Side-chain replacements in a nanobody against a class I cytochrome c

An isoleucine on a loop of the target, a class I cytochrome c from Nitrosomonadales, forms a hydrophobic landmark in a site rich in charged and polar side chains. All structures here are computed, and every change in binding is a prediction rather than a measurement.

Target sequence: MFQKHLIFIITLIFLNMASAEPINVEKIVQNVCVACHAMDGNSVVTANPKLSAQHESYLYKQLMNYKSGERDNAVMAGIVANLSEDQMKGLAEYFSKQDLKLSKATSNGKGSLGEKIFRAGIKEKKVPACAGCHGPSGHGIPSKFPRLNAQHADYIKTQLQNFSAGLRANDSEKVMRMIAEKLSEKEMDAVSDYIQGLR

Starting nanobody: QVQLVESGGGLVQPGGSLRLSCAASGFTLSDYALYWVRQAPGKGPEWLSHMSWSGNYIKYTDSVKGRFTISRDNAKNTLYLQMNSLKPDDTAVYYCVATDLSYGVTDYWGQGTQVTVSS

Structure prediction before any mutation:
């Protein structure tokens, strides 16, 4: 009597576990992500990156790197500490499909120092063209080279400064650290401004 | 062990069509995030299309939207790019990319196939 009911209960529990509910990614975004990144990933505070249209593989890598400590940020580390791997995959998929809101350069448009650095690099410093890895329009390449176009200039500059100082070190083969350490503050300002205006 | 092989490139006249194939071996393509990328002579690489790891979302860059279609045949373990209304500016080497979303995130690239659009 009890053994038959126990087998039946175990079977029901096993069946329920095998048909687990899909992850509600939109609820996670609404409750956790929205305050900093907006519902669609088009953040308004320029210190917080836009996530919209970013490559799925890049987004997932960054979430995992915050969780592992390979990318250091106290706020994001706290956010990802409670996320499962499947939730992080869902979030990466969710933001990658969003439409990116375009922006404009303030003073580094066509013919500018920012354009020259992005398209041609700085030969005398052995700084390669950014477009050689991130593409001519800054659309990026999965998974190592994020989409840059329309990203906030303040965020881009902060990342270049963090790479240059070694405070951000999750770049494969030190590619971005080696580039960023060769850039002056003026050059970081110029290229960051140009990038935010890329479409 | 893991391999992606593109095929279907060639010479085509402006306005023509090509279908690129990307055959995967050593892994199941439907478990991966999938991309098409091209590189024209003397230019940086250009992302063209993405199919999400779940297969539920597809996205294109603006320059190919409405002309190119990404698709997958799970039974053949093959990714496709149907290219219609081809233009000289579409001349490039085309690569398929499959990304393993496991820890360490690994990109697998094919060797590429040449597409030349010329009268």

Numbering is sequential along each chain and follows no antibody scheme. The isoleucine, target Ile141, lies against binder framework residues Val37, Pro45 and Trp109. Of the nanobody's binding loops, CDR1 reaches target Ser57, CDR2 faces target Glu56 and Glu93, and CDR3 covers target Tyr60 and Ser143. Each round makes replacements in the incumbent, the best binder so far, which at first is the starting nanobody.

Round 1. Of the incumbent and the Trp53→Arg + Ser54→Ile variant, the better predicted binder is the incumbent, by far. In CDR2, Trp53 hydrogen-bonds to target Glu56 and rests against Glu56, Lys89 and Glu93, while binder Ser54 hydrogen-bonds to that same Glu93. The variant cannot be placed reliably on the target. Arginine complements the glutamates in charge, but this may not repay the loss of a broad ring and a hydroxyl.

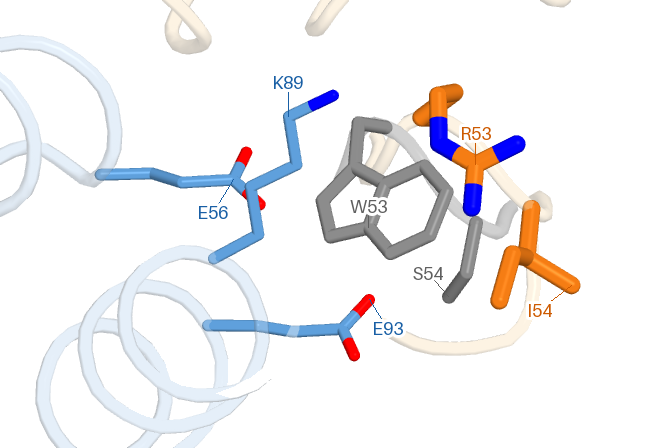
Trp53→Arg + Ser54→Ile laid onto the earlier pose, with old side chains gray, new ones orange, and target Glu56, Lys89 and Glu93 blue. The close-ups each come from a single predicted structure, whose polar contacts are dashed; the discussion ignores those that don't recur across predictions.

Round 2. Computationally, the binder carrying Ser102→Gly compares very unfavorably with the incumbent. This CDR3 serine only grazes target Tyr60, yet the variant has no dependable binding geometry. So faint a contact does not explain the loss.

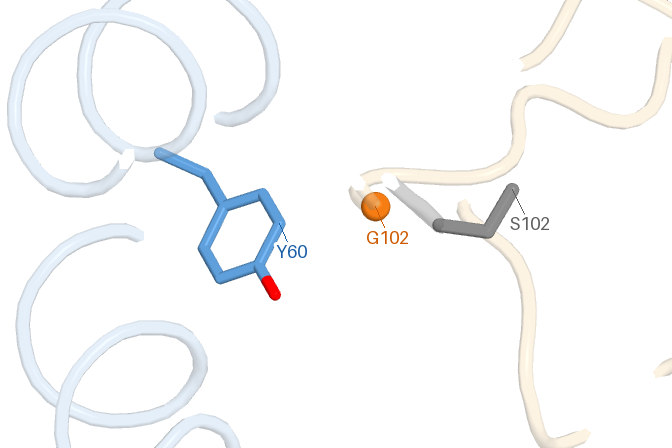
Ser102→Gly beside target Tyr60.

Round 3. The predicted outcome for Tyr35→Leu + Leu101→Met, relative to the incumbent, is a large loss. Tyr35 in CDR1 hydrogen-bonds to the backbone and side chain of target Ser57 and leans on Pro142. Leu101 in CDR3 nestles among target Glu56, Ser57, Tyr60 and Lys89. No convincing complex emerges, perhaps because leucine lacks the tyrosine hydroxyl, or because flexible methionine fits less snugly than branched leucine.

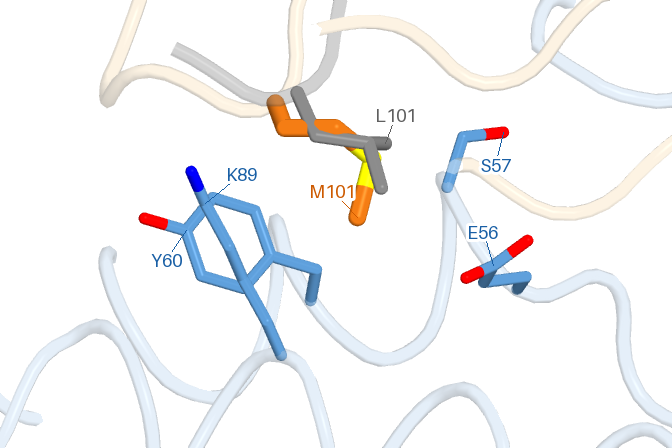
Leu101→Met among target Glu56, Ser57, Tyr60 and Lys89.

Round 4. As for Ser102→Val + Val105→Tyr, the nanobody ends up binding much worse in the model. In CDR3, Ser102 lightly touches target Tyr60, and binder Val105 sits against target Tyr60 and Lys61. The added bulk may crowd the loop against this helix, although the variant's position is too uncertain to confirm it.

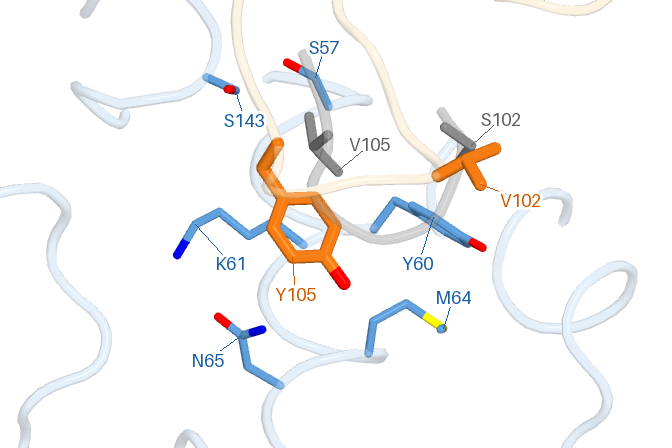
Ser102→Val + Val105→Tyr near target Tyr60, Lys61 and Met64.

Round 5. If Lys59→Phe + Leu101→Gly is engineered into the binder, the target is expected to find it a far looser partner. Lys59 in CDR2 forms a salt bridge with target Asp99 and a hydrogen bond to the backbone of target Gln98. A phenyl ring can make neither, and glycine gives up the packing of binder Leu101. Either loss could account for the lack of a settled complex.

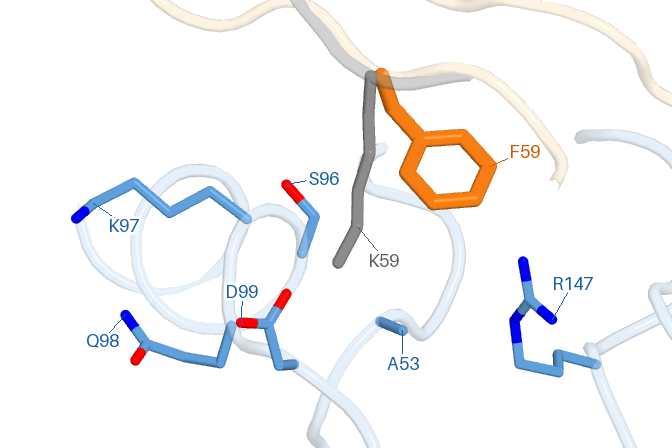
Lys59→Phe laid onto the earlier pose, near target Lys97, Gln98 and Asp99.

Round 6. For Thr99→Gln + Tyr103→Ser, the finding is that predicted binding deteriorates sharply. In CDR3, Thr99 rests on target Ser57, while binder Tyr103 brushes target Met64 and Glu85. The new contacts cannot be assigned with confidence. Glutamine may be too long for the threonine's space, but its effect is not isolated.

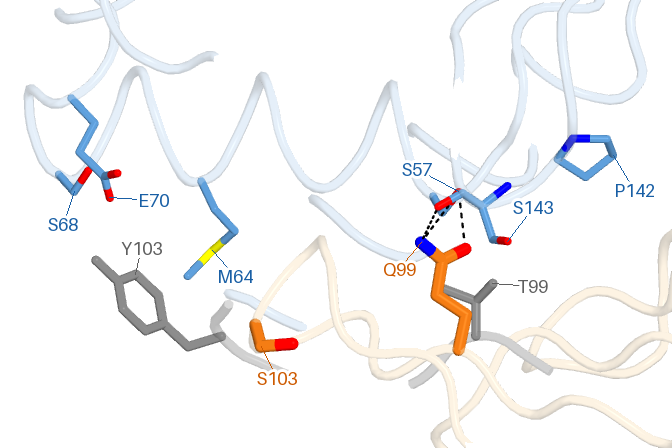
Thr99→Gln + Tyr103→Ser with target Ser57, Met64, Pro142 and Ser143.

Round 7. Between the Tyr35→Lys + Leu101→Tyr variant and the incumbent, the model strongly prefers the incumbent. The variant finds no reliable placement. Lysine is probably a poor substitute for the ring and hydroxyl that meet target Pro142 and Ser57, and tyrosine may overfill the leucine's niche beside target Tyr60.

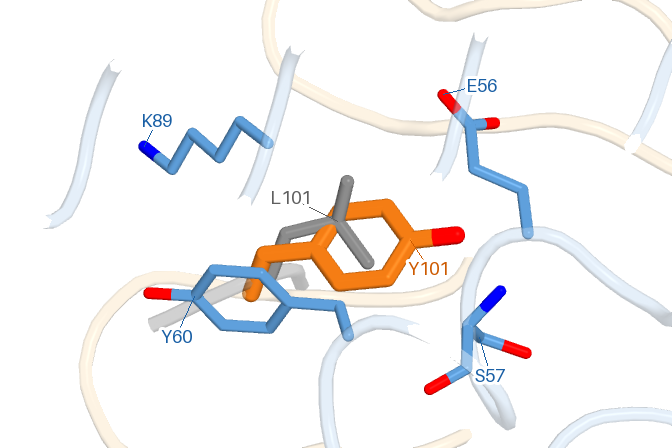
Leu101→Tyr laid onto the earlier pose, among target Glu56, Ser57, Tyr60 and Lys89.

Round 8. The binder carrying Ser52→Lys is computed to bind far less favorably than the incumbent. Ser52 in CDR2 sits directly against target Glu93 and hydrogen-bonds to it. Lysine could in principle form a salt bridge there, but no well-defined complex results. The likely reason is that a short hydroxyl side chain fits where a long charged one cannot.

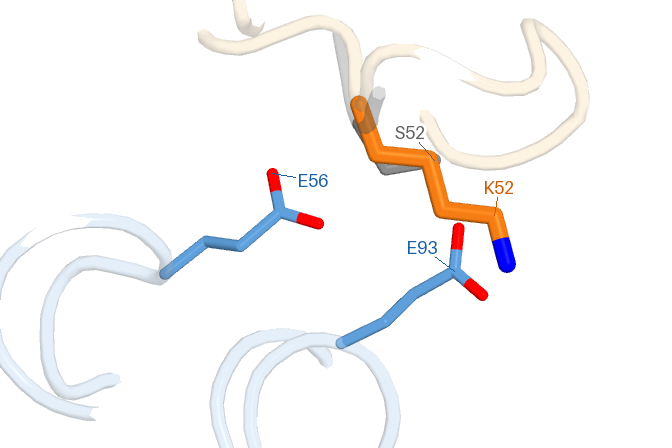
Ser52→Lys laid onto the earlier pose, near target Glu56 and Glu93.

Round 9. The modelled outcome for Leu101→Ala is a large loss against the incumbent. Alanine could still make the backbone hydrogen bond that Leu101 forms with target Tyr60, yet the variant has no trustworthy pose. This single replacement suggests that the leucine side chain itself matters, probably by filling the space between target Tyr60, Glu56, Ser57 and Lys89.

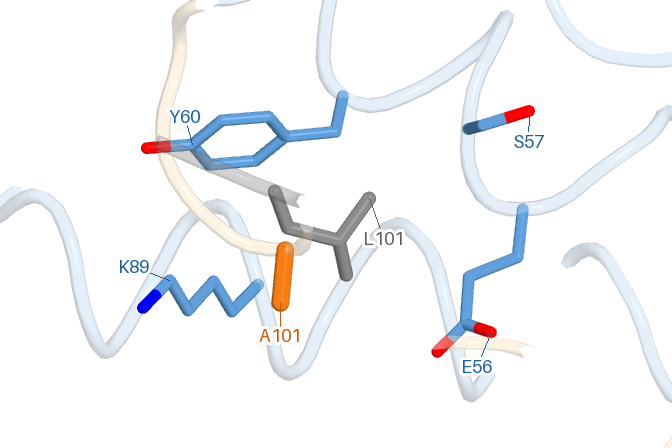
Leu101→Ala laid onto the earlier pose, among target Glu56, Ser57, Tyr60 and Lys89.

Round 10. With Tyr32→Leu + Ser102→Gly, the nanobody ends up with better predicted binding, and both replacements enter the incumbent. Position 32 in CDR1 has no persistent target contact before or after, and Gly102 only skims target Tyr60 and Glu85. Elsewhere, binder Trp53 gains a hydrogen bond to the backbone of target Lys89. The same glycine fares badly alone in round 2, so its effect depends on position 32, possibly through how the loops settle together. Leu32 is not tested alone.

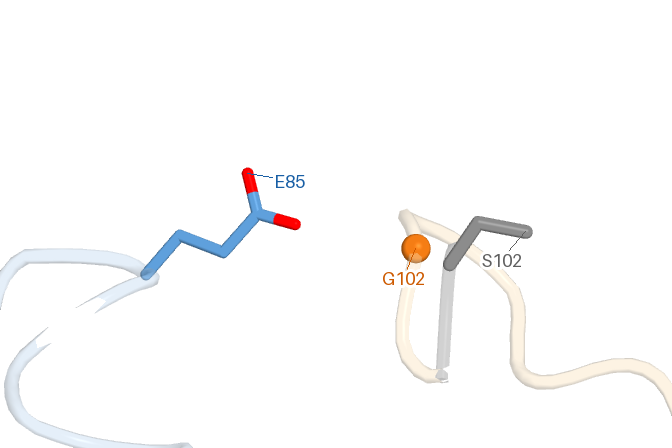
Ser102→Gly near target Glu85.

Round 11. With Ser52→Asp + Trp53→Gly built in, the binder is predicted to be a much looser partner. Aspartate puts a negative charge where the serine bonds to target Glu93. Glycine removes the ring that spans target Glu56, Lys89 and Glu93. Repulsion and lost packing are both plausible causes, though the variant's pose is unresolved.

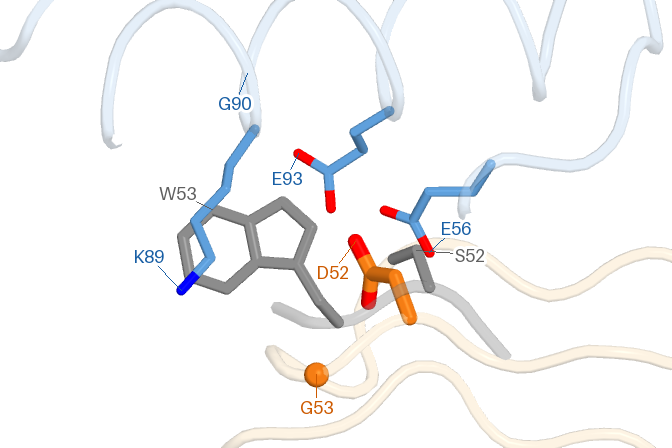
Ser52→Asp + Trp53→Gly laid onto the earlier pose, near target Glu56, Lys89 and Glu93.

Round 12. The result for Ser54→Thr + Thr99→Ile is that computed binding deteriorates greatly. Thr54 keeps the hydrogen bond to target Glu93 and adds packing there, while Ile99 touches target Pro142 and Ser143 as well as Ser57. However, binder Tyr35 loses its hydrogen bonds to target Ser57, and binder Val37 parts from target Ile141. The bulkier side chains may wedge the surfaces apart, gaining local contact at the expense of more valuable interactions.

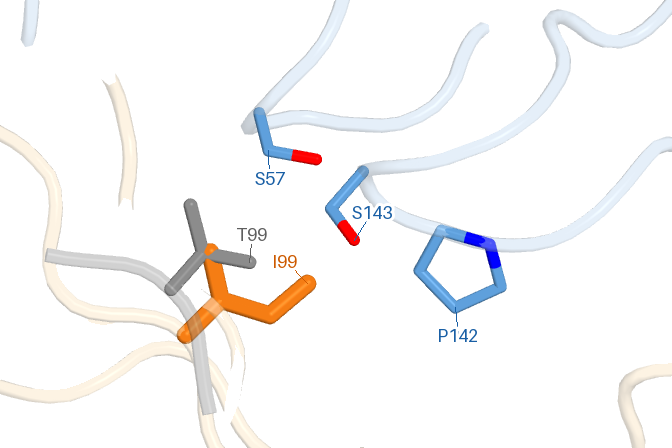
Thr99→Ile with target Ser57, Pro142 and Ser143.

Round 13. Of the incumbent and the Val97→Tyr + Gly102→Arg variant, the incumbent is by far the better predicted binder. In CDR3, Val97 makes no lasting target contact, and Gly102 has only glancing contact with target Tyr60 and Glu85. There is little direct interaction to lose, so the large new side chains may instead clash or distort the loop. No reliable structure is available to check this.

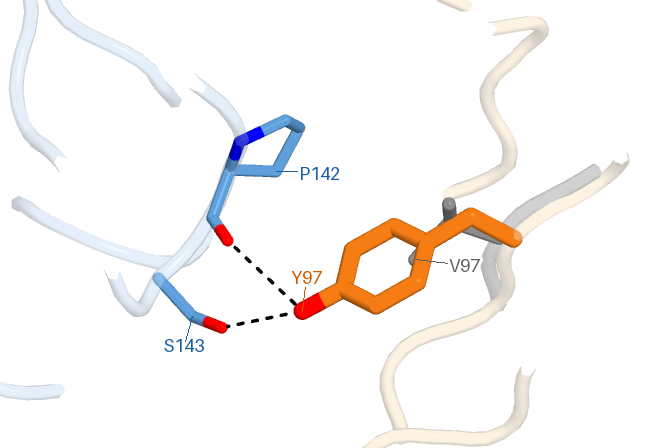
Val97→Tyr near target Pro142 and Ser143.

Round 14. Computationally, the binder carrying Asp31→Gly compares favorably with the incumbent and succeeds it. Asp31 in CDR1 has no consistent contact with the target, and Gly31 just brushes target Lys89. The contacts do not explain the gain, although greater backbone freedom is one possibility.

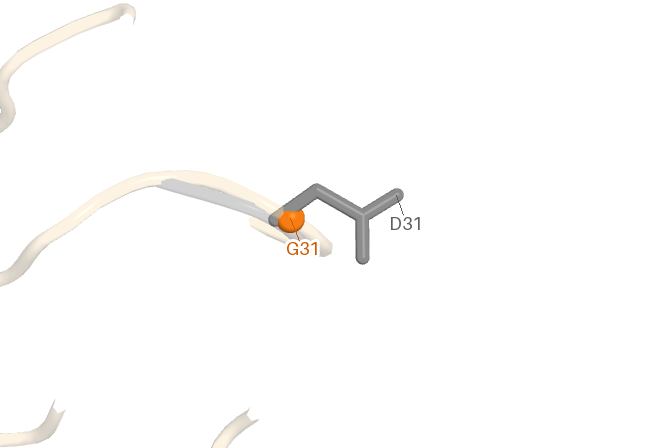
Asp31→Gly, with no target residue close enough to be drawn.

Round 15. The predicted outcome for Val97→Ile + Tyr103→Asp is a gain over the incumbent, and both are carried forward. Ile97 just reaches target Ile141 and Pro142, a nonpolar patch suited to it. Tyr103 by now lies against target Met64, and aspartate trades that contact for a normally unfavorable position near the like-charged target Glu85. Binder Thr99 gains a hydrogen bond to target Ser57, while binder Leu101 loses its backbone bond to target Tyr60. These mixed changes do not clearly explain the gain, and neither replacement can be credited alone.

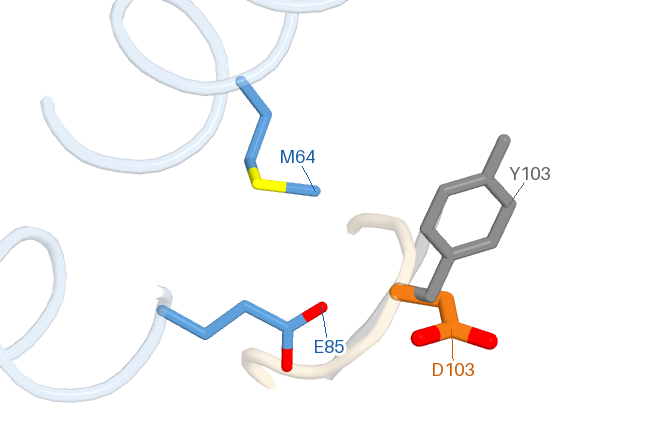
Tyr103→Asp near target Met64 and Glu85.

Round 16. As for Gly104→Ser + Asp107→Glu, the nanobody is predicted to bind about as well as before, and the incumbent stays. In CDR3, Ser104 gives up the glycine's faint contact with target Tyr60 and Met64. Glu107 reproduces the aspartate's hydrogen bonds to the backbone and side chain of target Ser143, suggesting that a carboxylate of either length serves.

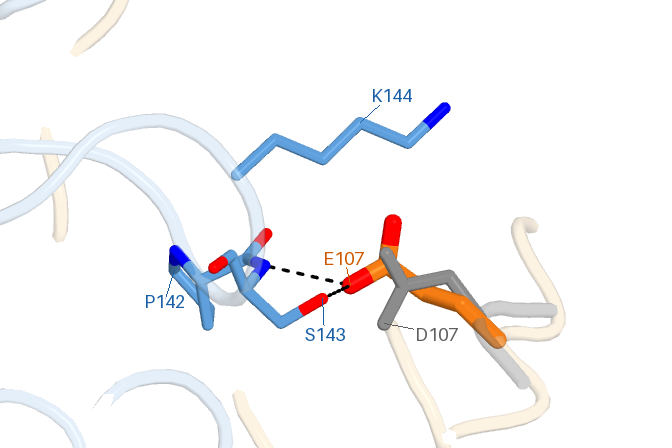
Asp107→Glu beside target Pro142, Ser143 and Lys144.

Round 17. If Ser52→His + Gly104→Trp is introduced, the target is expected to find the binder a far looser partner, so neither is kept. Histidine puts a ring in place of the small serine at target Glu93, and tryptophan adds great bulk where glycine skirts target Tyr60 and Met64. The complex is poorly defined, but crowding at binder position 52 would agree with round 8.

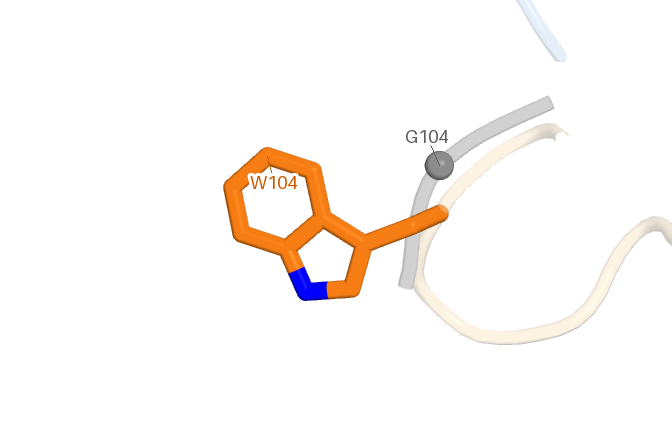
Gly104→Trp laid onto the earlier pose, with no target residue close enough to be drawn.

The best design overall is that of round 15, which carries Asp31→Gly + Tyr32→Leu + Val97→Ile + Ser102→Gly + Tyr103→Asp. Its predicted binding is far better than that of the starting nanobody, and its interface is modelled with confidence.

Final nanobody: QVQLVESGGGLVQPGGSLRLSCAASGFTLSGLALYWVRQAPGKGPEWLSHMSWSGNYIKYTDSVKGRFTISRDNAKNTLYLQMNSLKPDDTAVYYCIATDLGDGVTDYWGQGTQVTVSS

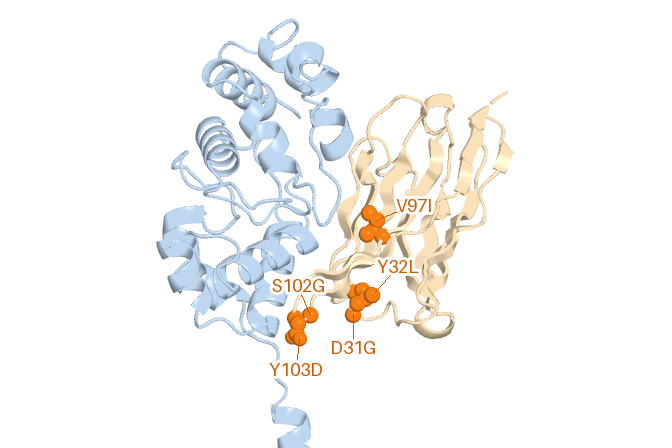
The final complex, with the target pale blue, the binder pale orange and the side chains that differ from the start as orange spheres.

The predictions favor a binder that keeps its central contacts. In CDR2, this means small hydroxyl side chains at 52 and 54 for target Glu93, tryptophan at 53 across target Glu56 and Lys89, and lysine at 59 for target Asp99. Target Ser57 is best served by binder Tyr35 and a compact Thr99, and target Tyr60 by the medium-sized aliphatic Leu101 and Val105, with a backbone hydrogen bond from Gly102. An acidic residue at binder position 107 suits target Ser143. Of these central residues, only Ser52 and Leu101 are probed by single replacements, and the hydrophobic framework contacts with target Ile141 are never replaced.

The predictions disfavor a larger or charged residue at binder position 52, a smaller one at 101, and the combinations that remove Tyr35 or Trp53 or add bulk at 99, 102 or 105. Opposite charge and extra contact do not by themselves ensure a better computed result. The predicted gains come from positions with little initial target contact (31, 32, 97, 102 and 103), where replacements are best kept in the combinations tested, above all Gly102 together with Leu32.